Antibody variants against von Willebrand factor A domain-containing protein 5A-like

The starting design is an antibody Fv whose heavy chain (HC) and light chain (LC) sit across a patch of helices and loops on von Willebrand factor A domain-containing protein 5A-like, from a teleost fish. All structures and outcomes here come from a model's assessment of the interface, and none is measured.

Target sequence, possibly one domain of the protein: MDEDEFDCGDIDYESPADAAPDPQDNLLLQLVSLQKASGCWELDATLADVFGKTEDELTNQKPAQVDGSVWATLLALIWLYGCKIEQQVEWQFVAMKAASWIGSQKVGDLSQCVCVGNVLLGCHVTKETLGI

Starting design: VH: QVQLVQSGAEVKKPGASVKVSCKASGYNIADYLMNWMRQAPGQGLEWMGWIILSLGKITYADKFQGRVTFTLDTSISTAYMELSRLRSDDTAVYYCARGLEGQLWQLAYWGQGTLVTVSS VL: DVVMTQSPLSLPVTLGQPASISCRSSQSLLSSTGINLLHWYLQKPGQSPQLLIYLFSNRASGVPDRFSGSGSGTDFTLKISRVEAEDVGVYYCMQPKMGRLTFGQGTKLEIK

Modelled complex:
């Protein structure tokens, strides 16, 4: 059979279709699909799944000075910068919208929240890097 | 305003190393990607890699892996690119560059360039 | 790595006439989020490169509207509607996919 010089048995051929997405690439798409039009995320189990956490793990670590949506949105920013920096061009507008939304919430200094979020997600970002 | 000022021209022999500095002003150098590029005489631009200290991440282009090292000294707001085991085809102008805030890969701020000449 | 191929490599143009520069990538530059990841730079004689067009069609701050970018996927074009003397230099396309940057070979634009 030669149905394929374009898809014969040589698995090293450049295929007619791109390689299947890496499961980590699916996590970025999941996060992006969950962002609200306003720029925020809700603190819930679907967001926690992106981070490989449970909703309770996120909720139990939430600093008292912020509400659930601010916490969720901060965690999403930390994850994007900390885990997906190489793809930043793909999520740059997602991050811009999130930072703008946080700014509109008038929540004061978030440095402690960033510190807690770093520990929770295993990341090392600064508030300045996040644009907040 | 963001400014990147690089060290002066250098002449090196084959086998030596060179360390180019890029002093930044107008921002905290630890929080932004610093890209390094080079341009051989009469040739195009070639990306060498990037570093961002606040995220603890460095990427080297495959061609330079094992010969190039990026470092930062935040106390003097200076980035460094060191290239070892120099060859004559490493003769080039070397550039540091930074992106716009929130647009890391739109390289809007460039140093003036540092000519490194490698000759016997 | 993604290979970026420009044409022409040398582009002599009469003042006031249009110019067109092509850039082709070995892989699609369309991201999963629908963004074409292609930038254009101009390096004027004796100067560092300057950002001209970002994300295939957006003019950087201060760039005249005679410059425009178009394309999708693997094929991109930079157009100058009326070439002026200050447009002389080498034009590069660049892609930043996955944080690994590659440039085209450059197109040298000269006034003939």
């Amino acid at each position: 059979m030669d149905e394929d010089e374009f898809d014969c048995g040589d698995i090293d051929y450049e295929s007619p279709a791109d390689a299947a997405p890496d499961p980590q690439d699916n996590l970025l798409l999941q996060l992006v699909s969950l962002q609200k039009a306003s720029g925020c995320w809700e603190l819930d189990a679907t967001l926690a799944d992106v981070f490989g956490k449970t909703e309770d793990e996120l909720t139990n670590q939430k600093p008292a000075q912020v509400d659930g949506s601010v916490w969720a949105t901060l965690l999403a920013l930390i994850w994007l910068y900390g885990c997906k920096i190489e793809q930043q061009v793909e999520w740059q507008f997602v991050a811009m919208k999130a930072a703008s939304w946080i700014g509109s919430q008038k929540v004061g200094d978030l440095s402690q929240c960033v510190c807690v979020g770093n520990v929770l997600l295993g990341c090392h970002v600064t508030k300045e890097t996040l644009g907040i | 305003q963001v400014q990147l000022v690089q060290s002066g021209a250098e002449v090196k022999k084959p086998g030596a190393s060179v360390k180019v500095s890029c002093k930044a002003s107008g921002y905290n150098i630890a929080d932004y990607l610093m890209n390094w590029m080079r341009q051989a005489p009469g040739q195009g631009l070639e990306w060498m890699g990037w570093i961002i200290l606040s995220l603890g991440k460095i990427t080297y282009a495959d061609k330079f892996q094992g010969r190039v090292t990026f470092t930062l000294d935040t106390s003097i707001s200076t980035a460094y690119m060191e290239l070892s085991r120099l060859r004559s085809d490493d003769t080039a102008v070397y550039y540091c560059a930074r992106g716009l805030e929130g647009q890391l890969w739109q390289l809007a701020y460039w140093g003036q360039g540092t000519l490194v000449t490698v000759s016997s | 790595d993604v290979v970026m191929t420009q044409s022409p490599l040398s582009l002599p143009v009469t003042l006031g006439q249009p110019a067109s520069i092509s850039c082709r990538s070995s892989q699609s530059l369309l991201s999963s989020t629908g963004i074409n990841l292609l930038h254009w730079y101009l390096q004027k004689p004796g100067q560092s490169p300057q950002l001209l067009i970002y994300l295939f069609s957006n003019r950087a701050s201060g760039v005249p509207d005679r410059f425009s970018g178009s394309g999708s996927g693997t094929d991109f074009t930079l157009k100058i509607s009326r070439v002026e003397a200050e447009d002389v230099g080498v034009y590069y396309c660049m892609q930043p996919k996955m944080g690994r940057l590659t440039f085209g070979q450059g197109t040298k634009l000269e006034i003939k």

Numbering runs sequentially along each chain, without an antibody scheme. Binder residues carry HC or LC, and unprefixed residues belong to the target.

The interface centres on the target stretch from Ile85 to Phe93. HC Leu55 and HC Lys57 rest against Ile85, HC Trp50 lies on Glu86, and CDR-H3 hydrogen-bonds to Gln88 and Gln92. Val89 is surrounded by HC Trp105, LC Leu37 and LC Pro96, while CDR-L1 covers Glu90 and reaches Leu29. Near the target's C-terminus, HC Asp31 and HC Ser54 add polar contacts. Each step mutates the running best, initially this design, and is compared with it.

Step 1. Q: What does HC L55N/G102N do? A: It makes a far poorer predicted binder, so the starting design stays. HC Leu55, in CDR-H2, normally nestles against Tyr81, Ile85 and Val125, and the backbone of HC Gly102, in CDR-H3, hydrogen-bonds to Gln88. The model cannot place the variant reliably, leaving its contacts unknown. Polar asparagine may suit the hydrophobic patch poorly, or a side chain in place of glycine may distort the loop, but these effects cannot be separated.

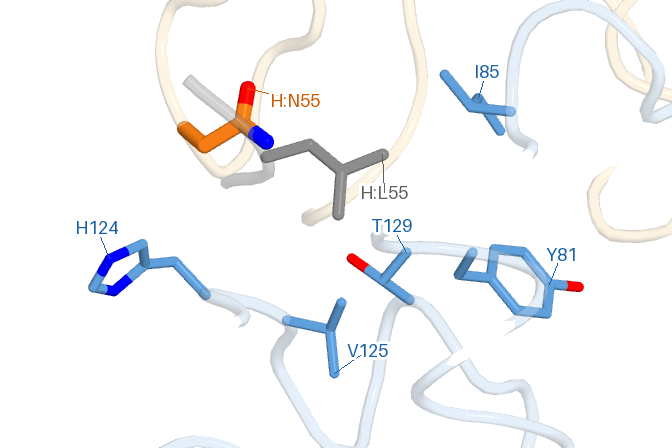
HC L55N laid onto the earlier pose, with the old side chain in gray, the new one in orange, and target residues including Tyr81, Ile85 and Val125 in blue. Each close-up shows one of several predicted models, with close polar atoms joined by dashes; the text counts only contacts that most of the models share.

Step 2. Q: How does HC W50Y/LC P96Y fare? A: Predicted affinity is much lower, and neither mutation is kept. Beforehand, HC Trp50 in CDR-H2 lies against Glu86, and LC Pro96 in CDR-L3 against Val89. No dependable structure emerges afterward. Tyrosine may fail to replace the broad tryptophan ring, or it may be too bulky where compact proline sits.

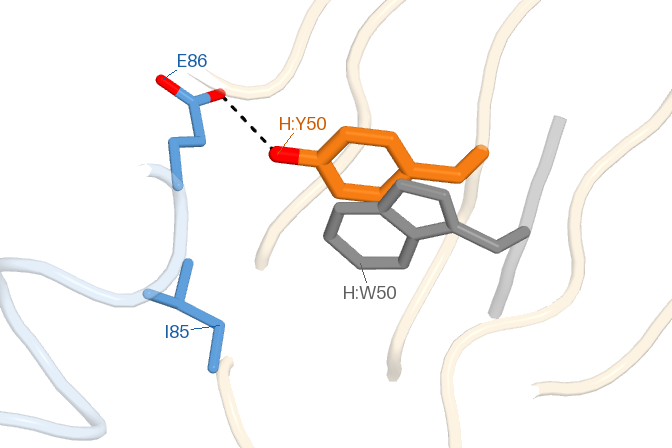
HC W50Y beside target Ile85 and Glu86.

Step 3. Q: What follows from LC H39V/M98R? A: The variant is predicted to bind better and becomes the running best. LC Met98, in CDR-L3, touches Gln87. Arginine keeps that contact and forms salt bridges with Asp22 and Asp25. Elsewhere, HC Gln103 meets Gln92 and HC Trp105 hydrogen-bonds to the Ile85 backbone. Neither histidine nor valine at LC position 39 holds a steady contact with the target. Pairing a positive charge with the acidic patch is therefore the likelier explanation, although the arginine is not tested alone.

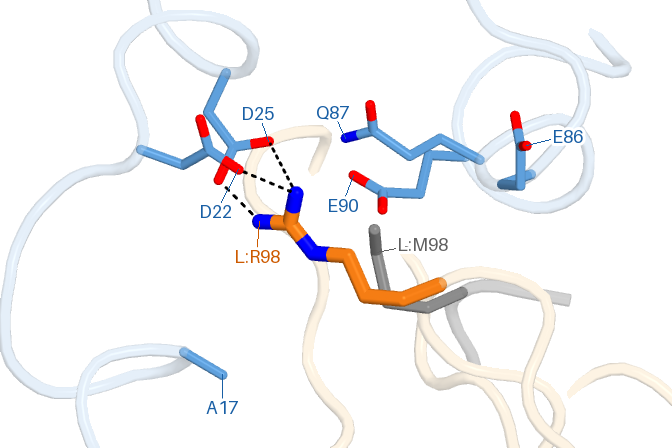
LC M98R with nearby target residues, including Asp22, Asp25 and Gln87.

Step 4. Q: What is the effect of HC L55H/LC L37W? A: By the model, this variant is far less likely to bind, and it is set aside. HC Leu55 contacts Tyr81, Ile85 and Val125, while LC Leu37, in CDR-L1, contacts Val89. The variant's placement is too uncertain to show what replaces these contacts. Rigid rings may fit poorly where the leucines sit, though this pair cannot show which mutation matters.

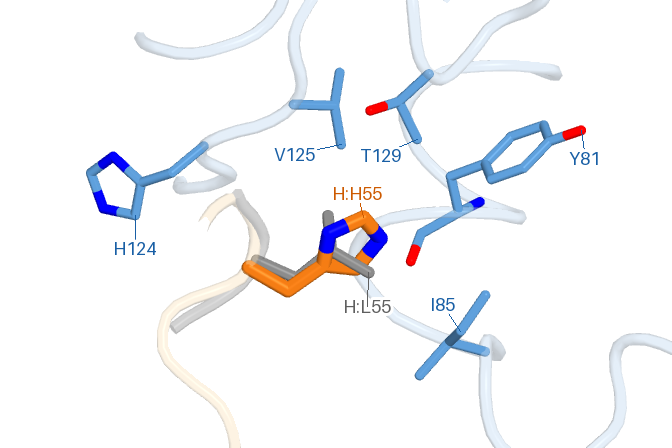
HC L55H laid onto the earlier pose, near target Tyr81, Ile85 and Val125.

Step 5. Q: What happens with LC S31T? A: Predicted affinity is about the same, so LC Ser31 stays. Both serine and threonine lean against Glu90 from CDR-L1, and the added methyl group finds no new partner. Neighbouring LC Ser32 loses its hydrogen bond to Glu90, which suggests that this bond contributes little.

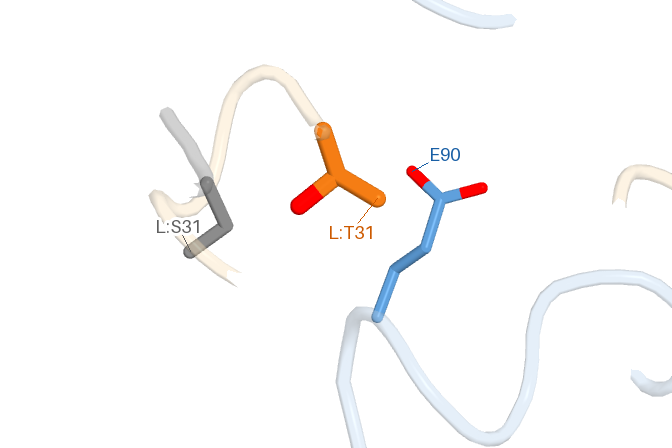
LC S31T next to target Glu90.

Step 6. Q: How does HC S54D/G102S compare? A: It scores far below the running best and is dropped. HC Ser54, in CDR-H2, hydrogen-bonds to Thr129, and the HC Gly102 backbone to Gln88, but the model finds no trustworthy arrangement for the variant. Aspartate may be unwelcome in a region that already holds Glu128 and HC Asp31. Alternatively, CDR-H3 may need its glycine, which would also fit step 1.

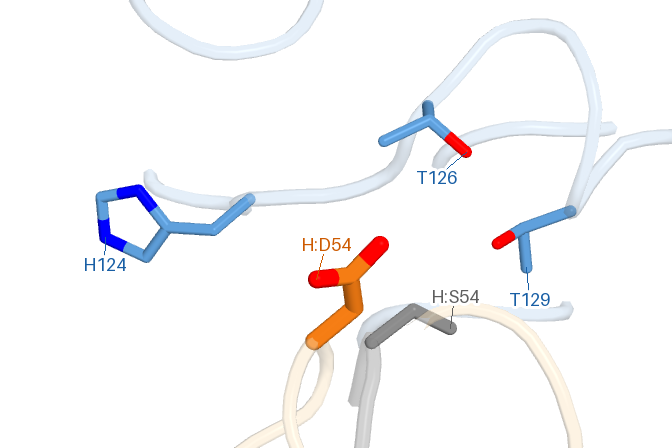
HC S54D with target His124, Thr126 and Thr129.

Step 7. Q: What does LC L37W do alone? A: The design is predicted to bind much worse, so leucine is retained. LC Leu37 sits against Val89 in the middle of the interface, and with tryptophan there the model no longer settles on a binding position. The large ring probably overfills the space. This mutation could account for step 4 by itself, leaving the effect of HC L55H unresolved.

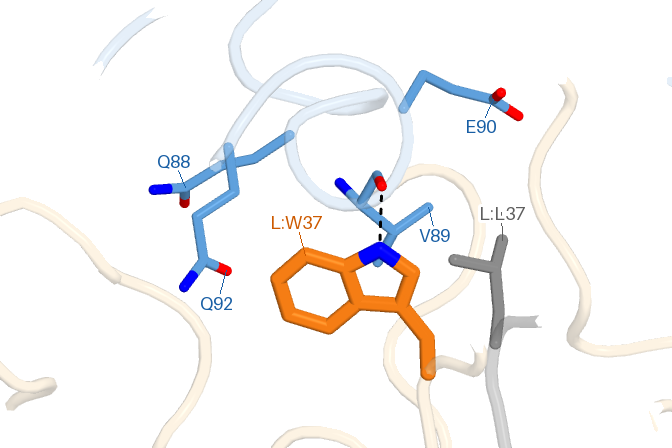
LC L37W among target Gln88, Val89, Glu90 and Gln92.

Step 8. Q: What comes of LC T33L? A: Predicted affinity is much higher, and this is the new running best. LC Thr33, in CDR-L1, touches Glu90 and hydrogen-bonds to its backbone. Leucine gives up that bond but lies against Leu28, Leu29, Val32 and Trp91 as well as Glu90. Nearby, LC Ser32 switches its hydrogen bond from Glu90 to Asp25, and LC Ile35 leaves Phe93. Covering the hydrophobic surface between these target helices appears to outweigh what is lost.

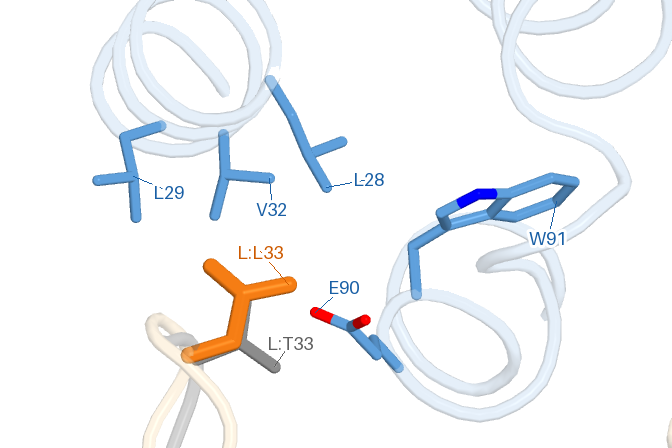
LC T33L with target Leu28, Leu29, Val32, Glu90 and Trp91.

Step 9. Q: Where does HC L55V/LC V39H stand? A: It scores above the running best, and both mutations carry forward. HC Leu55 now touches Ile85 and Val125, whereas the shorter valine keeps only Ile85. LC position 39, at the end of CDR-L1, returns to its starting histidine, which just grazes Val89. LC Leu33 also slips away from Leu28. These contacts do not explain the gain, and neither mutation can be credited alone.

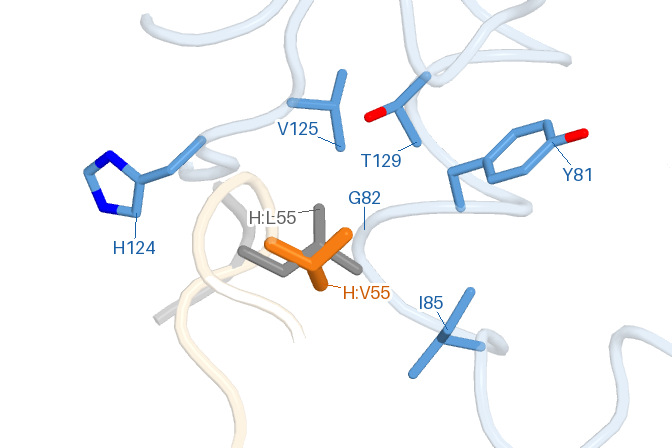
HC L55V with surrounding target residues, including Tyr81, Ile85 and Val125.

Step 10. Q: What does HC K57M/LC R98H change? A: It gives a much poorer predicted binder and is not kept. HC Lys57, in CDR-H2, rests on Ile85 and forms a salt bridge with Glu86. Methionine touches both but has no charge. LC His98 only brushes Glu86, giving up arginine's salt bridges to Asp22 and Asp25. Other contacts rearrange, and LC Ser32 loses its bond to Asp25. Removing positive charge opposite this acidic surface is the probable cause, with each mutation's share unknown.

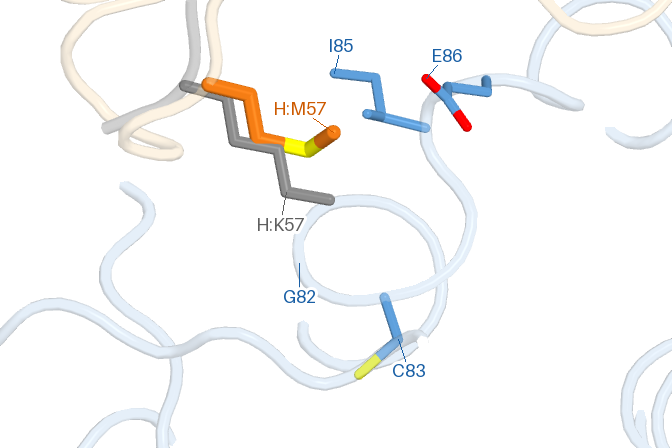
HC K57M near target Gly82, Cys83, Ile85 and Glu86.

Step 11. Q: How does the design respond to HC D31F/LC S31I? A: It is predicted to bind far worse, and the running best stands. HC Asp31, in CDR-H1, hydrogen-bonds to Thr126 and has a backbone hydrogen bond with Thr129, despite lying close to the like-charged Glu128. Phenylalanine touches Thr126 and Glu128 but makes neither bond. LC Ile31 contacts Glu90 as serine does. The binder shifts on the target, and LC Ser32 parts from Asp25. The lost hydrogen bonds may outweigh any relief of repulsion, though isoleucine's bulk could also contribute.

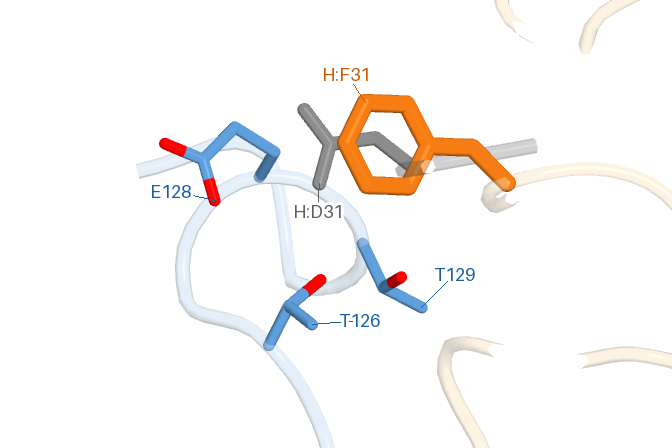
HC D31F beside target Thr126, Glu128 and Thr129.

Step 12. Q: What about LC H39Y/P96M? A: Predicted affinity is far lower, so both mutations are discarded. LC Tyr39 skims Val89 as histidine does, and LC Met96 keeps proline's contact with it. LC Ser31 gains a hydrogen bond to Glu90 and LC Leu55 reaches Val89, but HC Gln103 leaves Gln92, and HC Asp31 loses its Glu128 contact and backbone bond with Thr129. The local contacts explain little. Larger side chains near Val89 may disturb how the heavy chain sits, and a need for proline would also fit step 2.

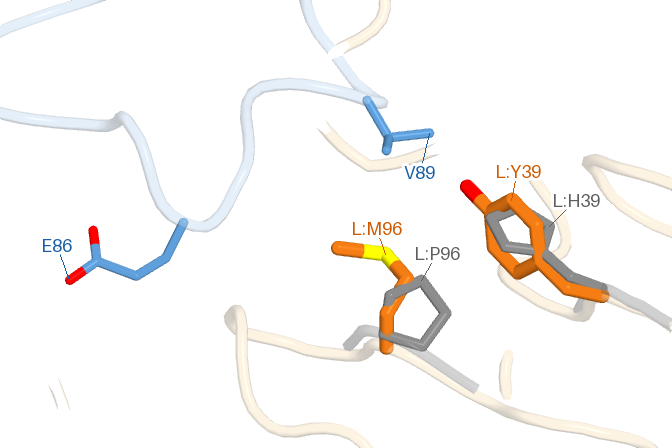
LC H39Y/P96M near target Glu86 and Val89, with the old binder laid onto the new pose.

Step 13. Q: What results from HC S54R/LC I35E? A: The model rates it much less likely to bind, and the running best is unchanged. HC Arg54 retains serine's contact with Thr126 but loses the hydrogen bond to Thr129. In CDR-L1, LC Ile35 rests against Glu90, while glutamate makes only glancing contact with Glu90 and Phe93. The missing bond, repulsion between the glutamates, or both could be responsible.

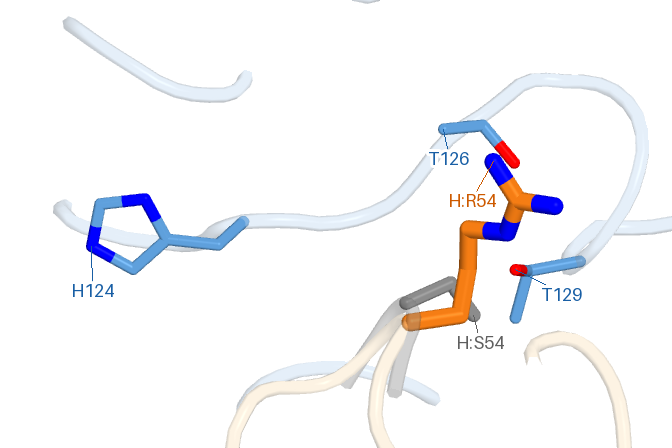
HC S54R alongside target His124, Thr126 and Thr129.

Step 14. Q: How does LC I35V fare? A: It scores about level with the running best, which keeps its isoleucine. Valine preserves the Glu90 contact, and LC Leu33 regains Leu28. The extra carbon of isoleucine seems dispensable when a branched, uncharged side chain remains.

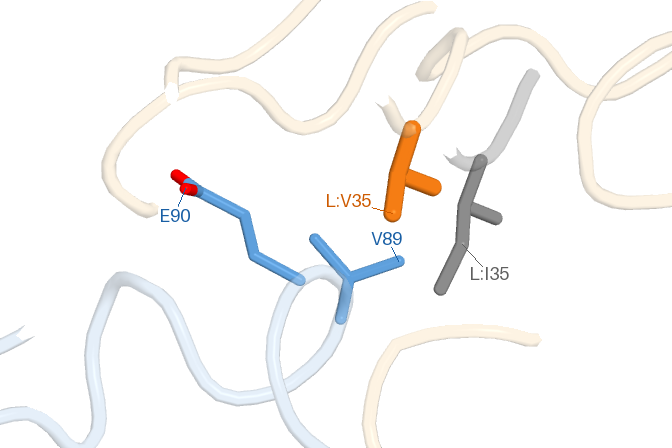
LC I35V beside target Val89 and Glu90.

The best design overall is the one from step 9, a far better predicted binder than the start, with a confidently modelled interface. It differs from the start by HC L55V and LC T33L/M98R.

Final design: VH: QVQLVQSGAEVKKPGASVKVSCKASGYNIADYLMNWMRQAPGQGLEWMGWIILSVGKITYADKFQGRVTFTLDTSISTAYMELSRLRSDDTAVYYCARGLEGQLWQLAYWGQGTLVTVSS VL: DVVMTQSPLSLPVTLGQPASISCRSSQSLLSSLGINLLHWYLQKPGQSPQLLIYLFSNRASGVPDRFSGSGSGTDFTLKISRVEAEDVGVYYCMQPKRGRLTFGQGTKLEIK

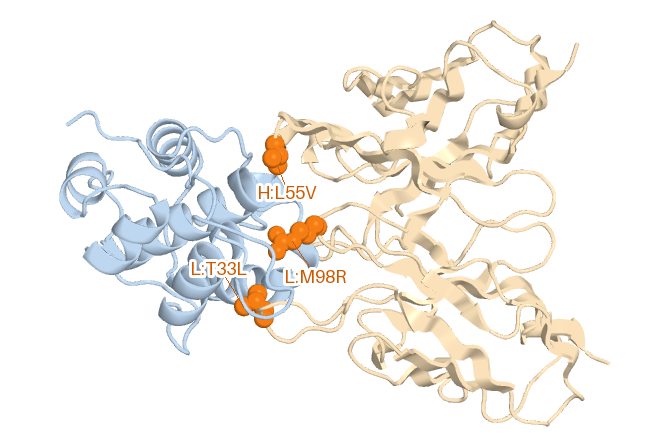
The whole final complex, with the target in pale blue, the binder in pale orange, and HC Val55, LC Leu33 and LC Arg98 as orange spheres.

Against this target, the predictions favor hydrophobic cover on the helices and positive charge opposite the acidic patches. The clearest single gain is leucine at LC position 33, facing Leu29, Val32 and Trp91. Paired mutations support LC Arg98 against Asp22 and Asp25, HC Lys57 against Glu86, and a compact aliphatic residue at HC position 55 against Ile85.

At the centre, the favored designs keep LC Leu37, LC Pro96 and HC Trp105 around Val89, HC Trp50 on Glu86, and the backbone bonds from HC Gly102 and HC Leu104 to Gln88. They also keep small hydrogen-bonding residues, HC Asp31 and HC Ser54, by Thr126 and Thr129. Conservative changes at LC positions 31 and 35 make little predicted difference.

The predictions argue most directly against tryptophan at LC position 37. With less certainty, since the mutations come in pairs, they also disfavor other added bulk near Val89, replacing HC Gly102, giving up the salt bridges or the hydrogen bonds to the target's threonines, and adding negative charge beside its glutamates.